Engineer: The target is the bacterial small ribosomal subunit protein bS6: MKMRKYEMMVIFRPELSDEELDAQENLLKESVESKGGKWIETVKWGKRKFAYPIMKLTEGYYYIYYFYLPGSEVLNLKNEIKLNDKILRFMIVRKEEKRSVQ

The starting nanobody, numbered sequentially along its chain, is: QVKLQESGGGLVQPGGSLRLSCASSVPVFRFFATGWYRQAPGKQRELVAGIFIGDPPQYADSVKGRFTISRDDAKNTVFLQMNSLTTEDTAVYYCNARYVSRSEPGDYWGQGTQVTVSS

Folding the sequences together gives this model.
Amino acid sequence: MKMRKYEMMVIFRPELSDEELDAQENLLKESVESKGGKWIETVKWGKRKFAYPIMKLTEGYYYIYYFYLPGSEVLNLKNEIKLNDKILRFMIVRKEEKRSVQ
Amino acid sequence: QVKLQESGGGLVQPGGSLRLSCASSVPVFRFFATGWYRQAPGKQRELVAGIFIGDPPQYADSVKGRFTISRDDAKNTVFLQMNSLTTEDTAVYYCNARYVSRSEPGDYWGQGTQVTVSS
Repeated sequence: MKMRKYEMMVIFRPELSDEELDAQENLLKESVESKGGKWIETVKWGKRKFAYPIMKLTEGYYYIYYFYLPGSEVLNLKNEIKLNDKILRFMIVRKEEKRSVQ
Repeated sequence: QVKLQESGGGLVQPGGSLRLSCASSVPVFRFFATGWYRQAPGKQRELVAGIFIGDPPQYADSVKGRFTISRDDAKNTVFLQMNSLTTEDTAVYYCNARYVSRSEPGDYWGQGTQVTVSS
């Protein structure tokens, strides 16, 4: 099965504790790996509140995750994330990564 | 490095229209937030129109119904269509984007394009 590298930004609810955020990361890692993927890296931006007066942007914890996943499983992952009430917003983008295959 | 470049400004009569373009060096579908700001002489910069991931476009009350923000992924460009312009719309218009990176959310600005509405 052809695996591709993905970059996923997730915005979590601002009231989550560090323990809850770690649990959320573990759930995402388990979901990715159960679909035949491989977790690469977690990058924490931390708690952010963007001041957009007319957009009323969401305060939350911003995380960037990197993982491999079969392309056929991306929709399944998205659908699982949409049902997670701890996640306010997310974005998944495929990355072309040739060196990591080596 | 994300680079943004505005174009399409100029001189226009009241009631006229202009279309601003913001060309990006990276795919615009990777922006989690993007928008247009404007700054008139002696005034603070204000958000005019914006898109945040997962939300419909939002507009300042002063431009609602007259301006439309959009993205064109094929052209790697964010647009601002400005209709029914008035002298109060005179300003330098800036595009802004926030792009995902490994370290911190990037906050990138264009150089600005002048819009002048006068008789």

Analyst: Every structure and binding outcome here is a computed prediction, untested by experiment.

Engineer: What does A33Y/G50V/Y59L do? The binder's Ala33 in CDR1 and Tyr59 in CDR2 make no lasting target contact, and its Gly50 only grazes target Met55.

Analyst: It is predicted to weaken binding, so the parent stays. The variant has no reliable placement on the target. Larger side chains at 33 and 50 may crowd the binding face, but the substitutions can't be judged separately.

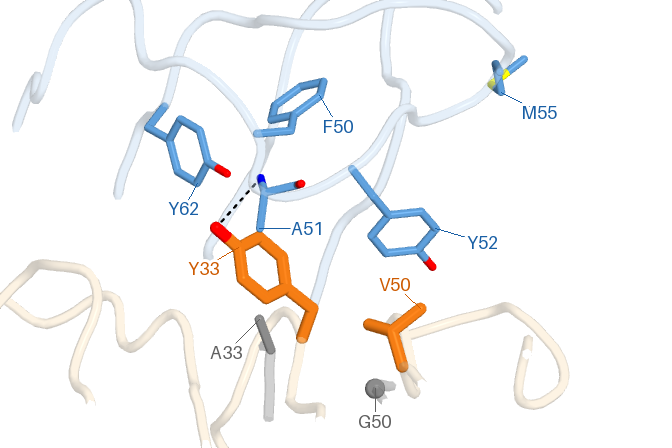
A33Y and G50V near target Phe50, Tyr52 and Met55, with old side chains gray, new ones orange and target residues blue. These views use one predicted model apiece and draw its polar contacts as dashes; some don't hold up in repeat predictions, and the text doesn't count them.

Engineer: And Y99L/S101I/R102I in CDR3? Tyr99 has no steady contact, Ser101 makes a backbone hydrogen bond with target Trp45, and Arg102 forms a salt bridge with target Glu41 while resting against target Tyr66.

Analyst: This is expected to hurt badly, and no dependable pose emerges. Isoleucine cannot form that salt bridge, and adjacent beta-branched residues might distort the loop.

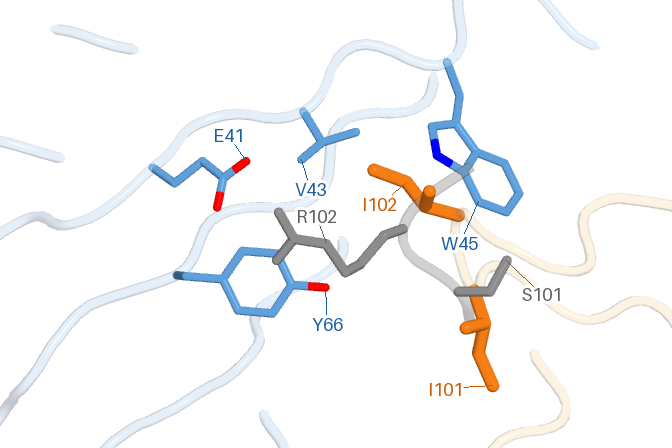
S101I and R102I beside target Glu41, Val43, Trp45 and Tyr66.

Engineer: Next is F29V/E104Y/P105H. In CDR1, Phe29 brushes target Met91 and Val93. In CDR3, Glu104 pairs with target Arg48, and Pro105 lies against target Trp45 and Phe50.

Analyst: Predicted binding is essentially unchanged, and the parent is kept. The salt bridge goes, but His105 contacts the target's Trp45, Arg48 and Tyr62, hydrogen-bonding to Arg48. Binder Arg98 also gains a hydrogen bond to target Tyr62. Gains and losses plausibly cancel.

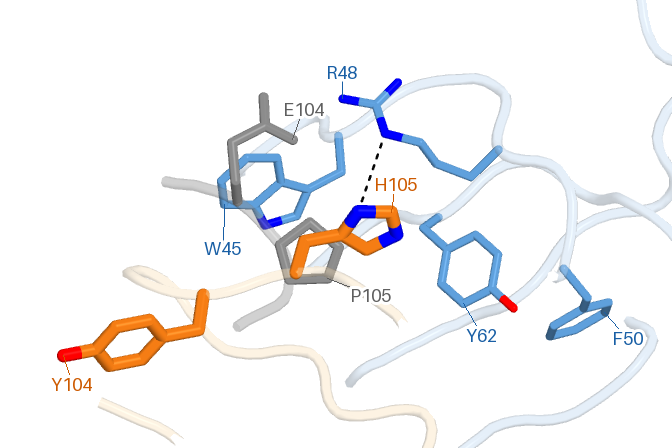
E104Y and P105H with target Trp45, Arg48, Phe50 and Tyr62.

Engineer: What about F32E? This CDR1 ring sits against the target's Met9, Trp45, Phe50 and Met91.

Analyst: The substitution is predicted to destabilize the complex. Glu32 touches the target's Met9, Ile11 and Tyr62, with a hydrogen bond to the tyrosine. That probably cannot repay the cost of losing a ring and stripping water from a charge on a hydrophobic patch.

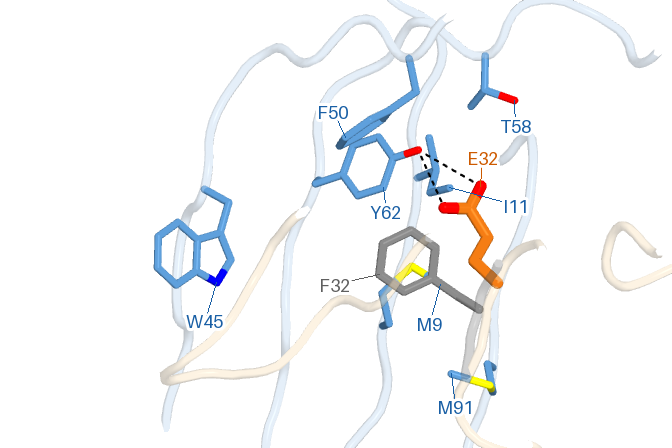
F32E among target Met9, Ile11, Trp45, Phe50, Tyr62 and Met91.

Engineer: Take I51V/R102M/P105A. Ile51 in CDR2 skims target Met55, while Arg102 contacts target Glu41 and Tyr66, and Pro105 contacts target Trp45 and Phe50.

Analyst: Binding is predicted to hold about level, so the parent stands. Met102 still lies against target Tyr66, Ala105 keeps target Trp45, and Val51 makes no lasting contact. The salt bridge seems dispensable here, perhaps because methionine mimics arginine's long, flexible stem.

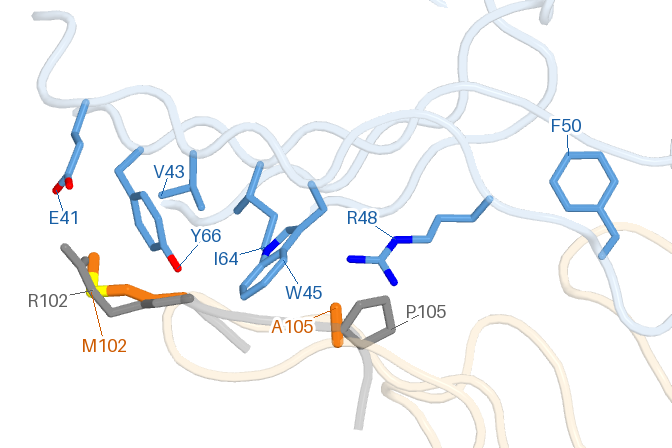
R102M and P105A near target Glu41, Trp45, Phe50 and Tyr66.

Engineer: How does I51W/I53D/R102H fare? Besides Ile51 and Arg102, it replaces CDR2's Ile53, which touches target Met91 and makes a backbone hydrogen bond with target Arg89.

Analyst: It is predicted to weaken binding sharply, leaving no trustworthy pose. Aspartate may suit the nonpolar Met91 contact poorly, though the bulky tryptophan or shorter histidine could also be responsible.

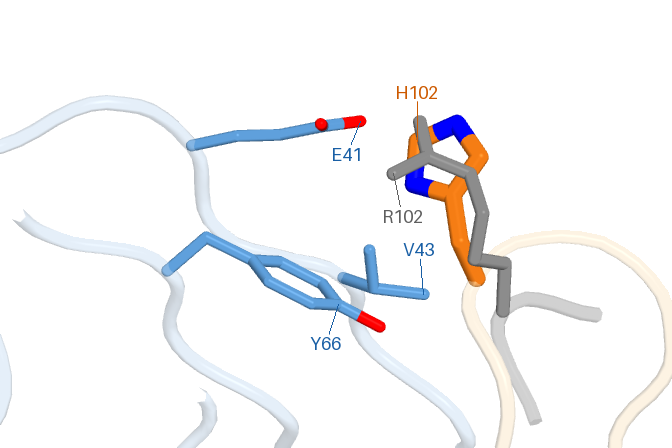
R102H next to target Glu41, Val43 and Tyr66.

Engineer: Then R98S alone? Arg98 in CDR3 leans on target Phe50 and hydrogen-bonds to target Tyr52.

Analyst: That is expected to hurt. Ser98 has no steady contact, and binder Leu47 loses target Ile54, although binder Phe52 picks it up. Serine is probably too short to reach this target loop.

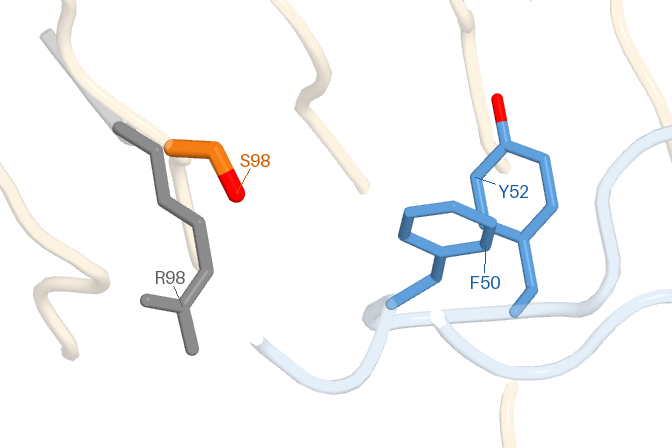
R98S facing target Phe50 and Tyr52.

Engineer: What happens with V100E? This CDR3 valine nestles against the target's Glu7, Met9 and Ile64.

Analyst: The complex is predicted to be strongly destabilized, with no credible pose. A carboxylate here would likely be repelled by target Glu7 and poorly solvated among the nonpolar neighbours.

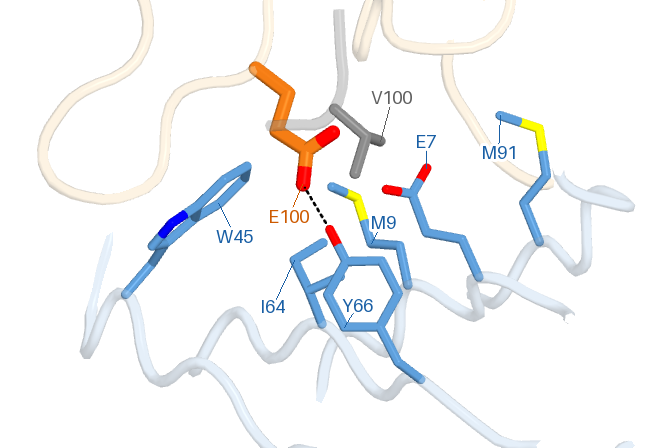
V100E near target Glu7, Met9, Trp45 and Ile64.

Engineer: And I53A, at the residue touching target Arg89 and Met91?

Analyst: Weaker binding is predicted. Ala53 still contacts target Met91, but the backbone hydrogen bond to target Arg89 disappears. A methyl group may fill too little space to hold CDR2 snugly there.

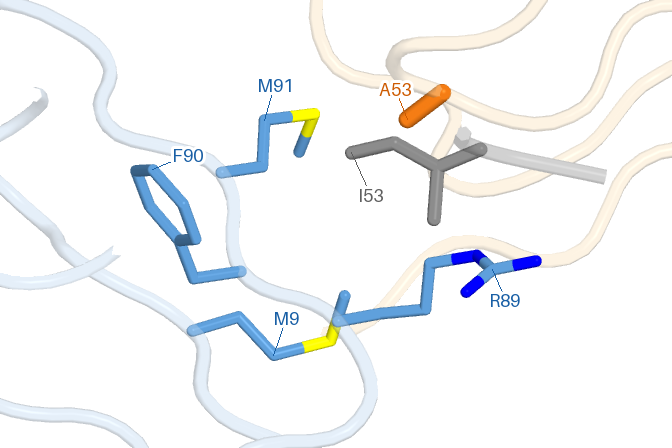
I53A with target Met9, Arg89, Phe90 and Met91.

Engineer: What of N96D? Asn96, at the base of CDR3, makes only glancing contact with target Tyr52.

Analyst: It is expected to hurt a great deal, and the binder finds no reliable position. So light a contact doesn't explain that. Possibly a charge is unwelcome in a sheltered spot supporting the loop.

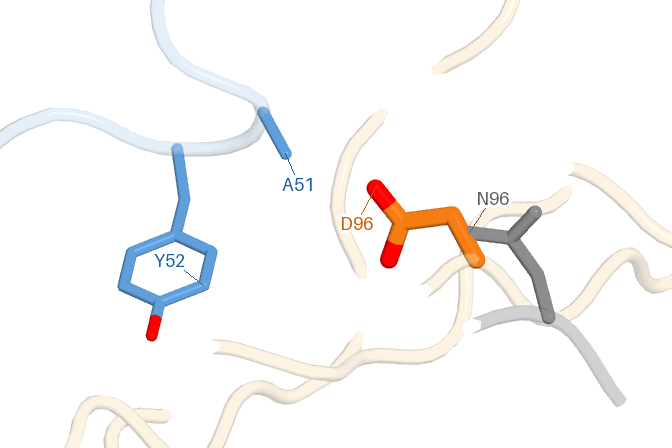
N96D near target Ala51 and Tyr52.

Engineer: Consider G54F/R102T/P105T. Gly54 in CDR2 just brushes target Arg89, Arg102 meets target Glu41 and Tyr66, and Pro105 meets target Trp45 and Phe50.

Analyst: This variant is predicted to weaken binding greatly and has no convincing pose. Glycine may permit a turn that phenylalanine strains, but either threonine could contribute too.

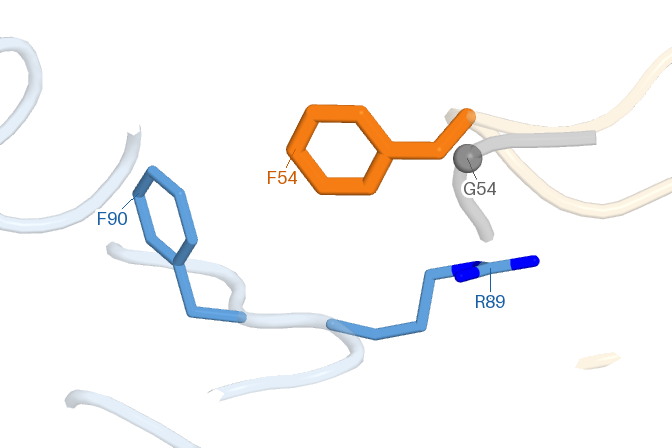
G54F near target Arg89 and Phe90, with the variant overlaid on the parent's pose.

Engineer: How about R30E/Y59V/R98W? Arg30 in CDR1 forms a salt bridge with target Glu7, touches target Val93 and sits near the like-charged target Lys95. Tyr59 has no steady contact, and Arg98 engages target Phe50 and Tyr52.

Analyst: Together they are predicted to destabilize the complex severely, and no pose can be trusted. Glu30 would face another acid in target Glu7, and tryptophan cannot reproduce arginine's flexible hydrogen bonding. Either might matter.

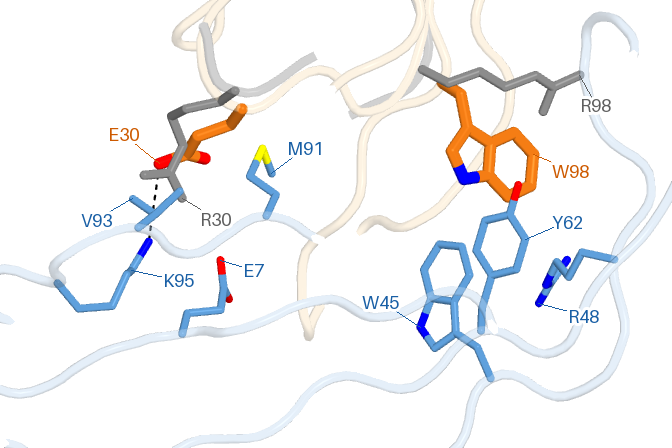
R30E and R98W with target Glu7, Trp45, Arg48, Tyr62, Val93 and Lys95.

Engineer: What does R102N do by itself to the contacts with target Glu41 and Tyr66?

Analyst: It is expected to hurt. Asn102 makes a backbone hydrogen bond with target Tyr66, but loses the salt bridge and the packing against that tyrosine. Since the methionine variant held level, length may matter more than charge.

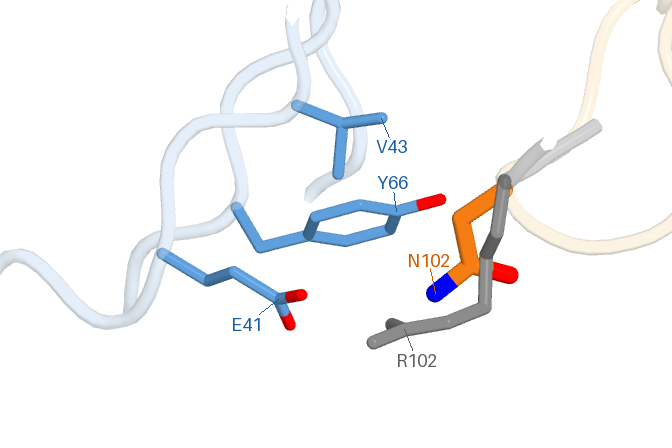
R102N beside target Glu41, Val43 and Tyr66.

Engineer: Next, T34S/Q58K/P105M. Thr34 in CDR1 has no lasting contact, Gln58 in CDR2 rests on target Met55, and Pro105 lies against target Trp45 and Phe50.

Analyst: This is predicted to strengthen binding, and it becomes the parent. Met105 spreads across the target's Trp45, Arg48 and Tyr62, and binder Phe32 also reaches that tyrosine. Lys58 keeps target Met55, while Ser34 grazes target Ile54. Methionine suits aromatic surfaces, but histidine reached the same residues without a net gain, so credit belongs to the set.

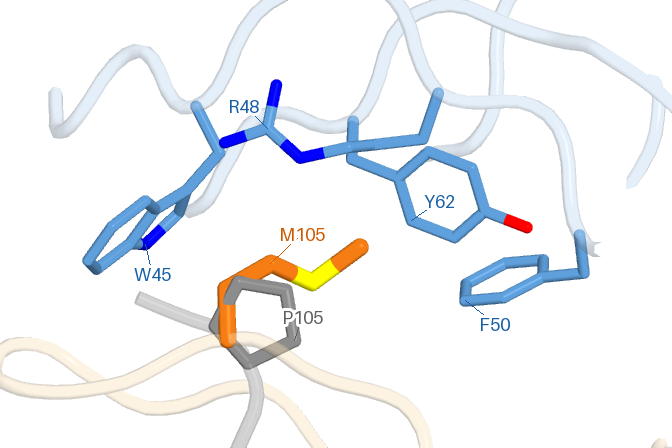
P105M with target Trp45, Arg48, Phe50 and Tyr62.

Engineer: On that parent, what about S103T? Ser103 in CDR3 only skims target Trp45.

Analyst: No real change in binding is predicted, and it isn't adopted. Thr103 skims the same ring, its extra methyl apparently adding little.

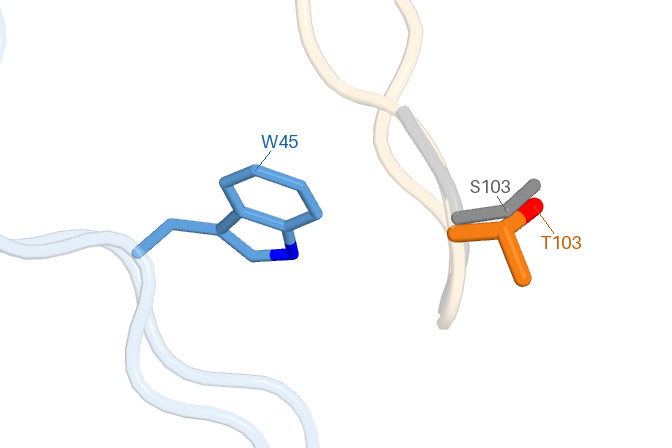
S103T beside target Trp45.

Engineer: And F31L? Phe31 in CDR1 has just a faint contact with target Met91.

Analyst: It is predicted to destabilize the complex. Leu31 keeps that faint contact, but others rearrange. Binder Phe32 trades target Phe50 for Ile11, and binder Arg98 swaps its hydrogen bond from the target's Tyr52 backbone to Tyr62. The ring may help shape the binder's loops.

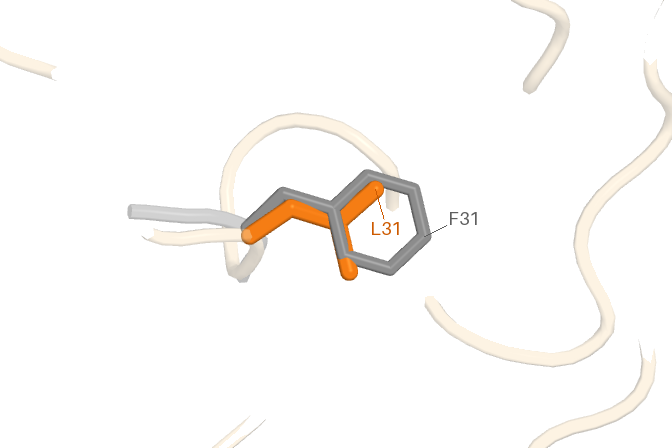
F31L, with no target residue near enough to be drawn.

Engineer: What comes of R30V/I53M/V100G? Arg30 pairs with target Glu7 near target Lys95, Ile53 contacts target Arg89 and Met91, and Val100 now touches the target's Met9, Trp45 and Ile64.

Analyst: The combination is expected to help and becomes the parent. The pose shifts, with Met53 reaching the target's Met9, Ile11, Arg89, Phe90 and Met91, while Val30 and Gly100 touch only lightly. In the framework, Leu47 takes over target Tyr52 from Tyr37. Broader nonpolar packing may outweigh the lost salt bridge, and glycine may allow the shift, but no variant isolates these effects.

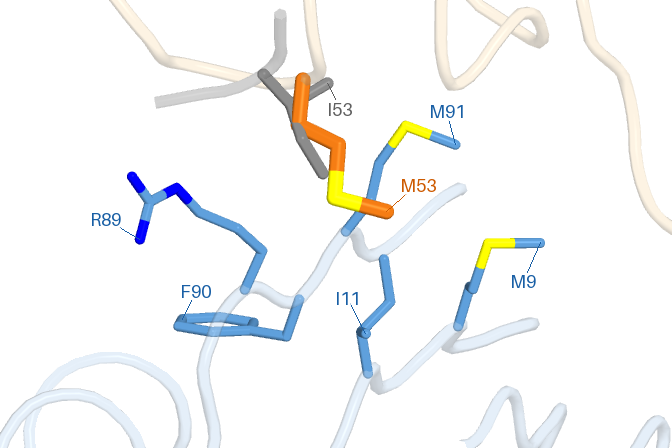
I53M among target Met9, Ile11, Arg89, Phe90 and Met91.

Engineer: What does S103T do on this parent, where Ser103 still brushes target Trp45?

Analyst: Here it is predicted to stabilize the complex, and it is kept. Thr103 itself still only brushes the ring. Binder Val30 gains target Val93, and binder Phe32 gains target Ile11 and Ile64 while losing Met91. Binder Met53 lets go of target Met9. The effect seems indirect and dependent on the shifted pose.

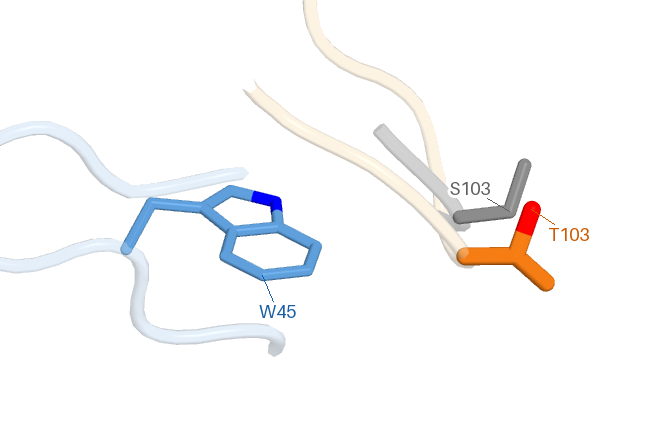
S103T and target Trp45 in the shifted complex.

Engineer: Which design is best overall?

Analyst: That last variant, carrying R30V/T34S/I53M/Q58K/V100G/S103T/P105M. It has a confidently modelled interface and is predicted to bind far better than the start: QVKLQESGGGLVQPGGSLRLSCASSVPVFVFFASGWYRQAPGKQRELVAGIFMGDPPKYADSVKGRFTISRDDAKNTVFLQMNSLTTEDTAVYYCNARYGSRTEMGDYWGQGTQVTVSS

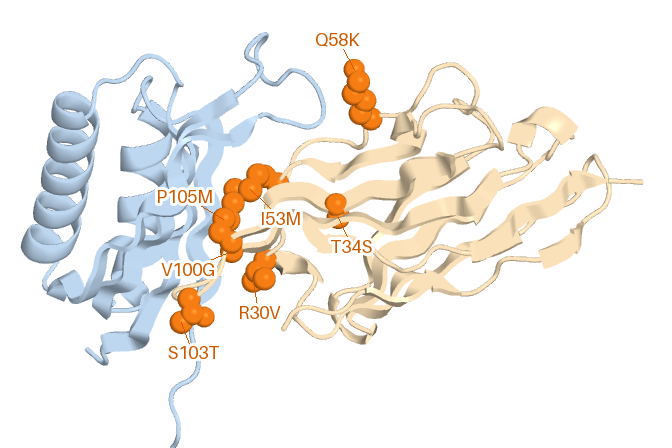
The final complex, with the target pale blue, the binder pale orange and side chains differing from the start as orange spheres.

Engineer: So what does this target want from a binder?

Analyst: The predictions favor nonpolar coverage of its strands. That means an aromatic ring at binder position 32 against the target's Met9, Ile11, Tyr62 and Ile64, and a sizeable hydrophobic residue at 53 against its Ile11, Arg89, Phe90 and Met91. Binder Phe52 links those strands to the target's Phe50 and Ile54, and binder Asp55 pairs with target Arg89.

In CDR3, they favor arginine at 98 for hydrogen bonds to the target's Lys49 backbone and Tyr62, and a long, flexible side chain at 102 along target Tyr66. Binder Ser101 holds a backbone hydrogen bond with target Trp45, and Met105 covers that ring, though other residues seem tolerable at 105.

The starting salt bridges from binder positions 30, 102 and 104 appear negotiable alongside other changes. The predictions argue against acids at 32, 96 and 100, against alanine at 53, serine at 98 or asparagine at 102, and against giving up Phe31 just because it makes little contact.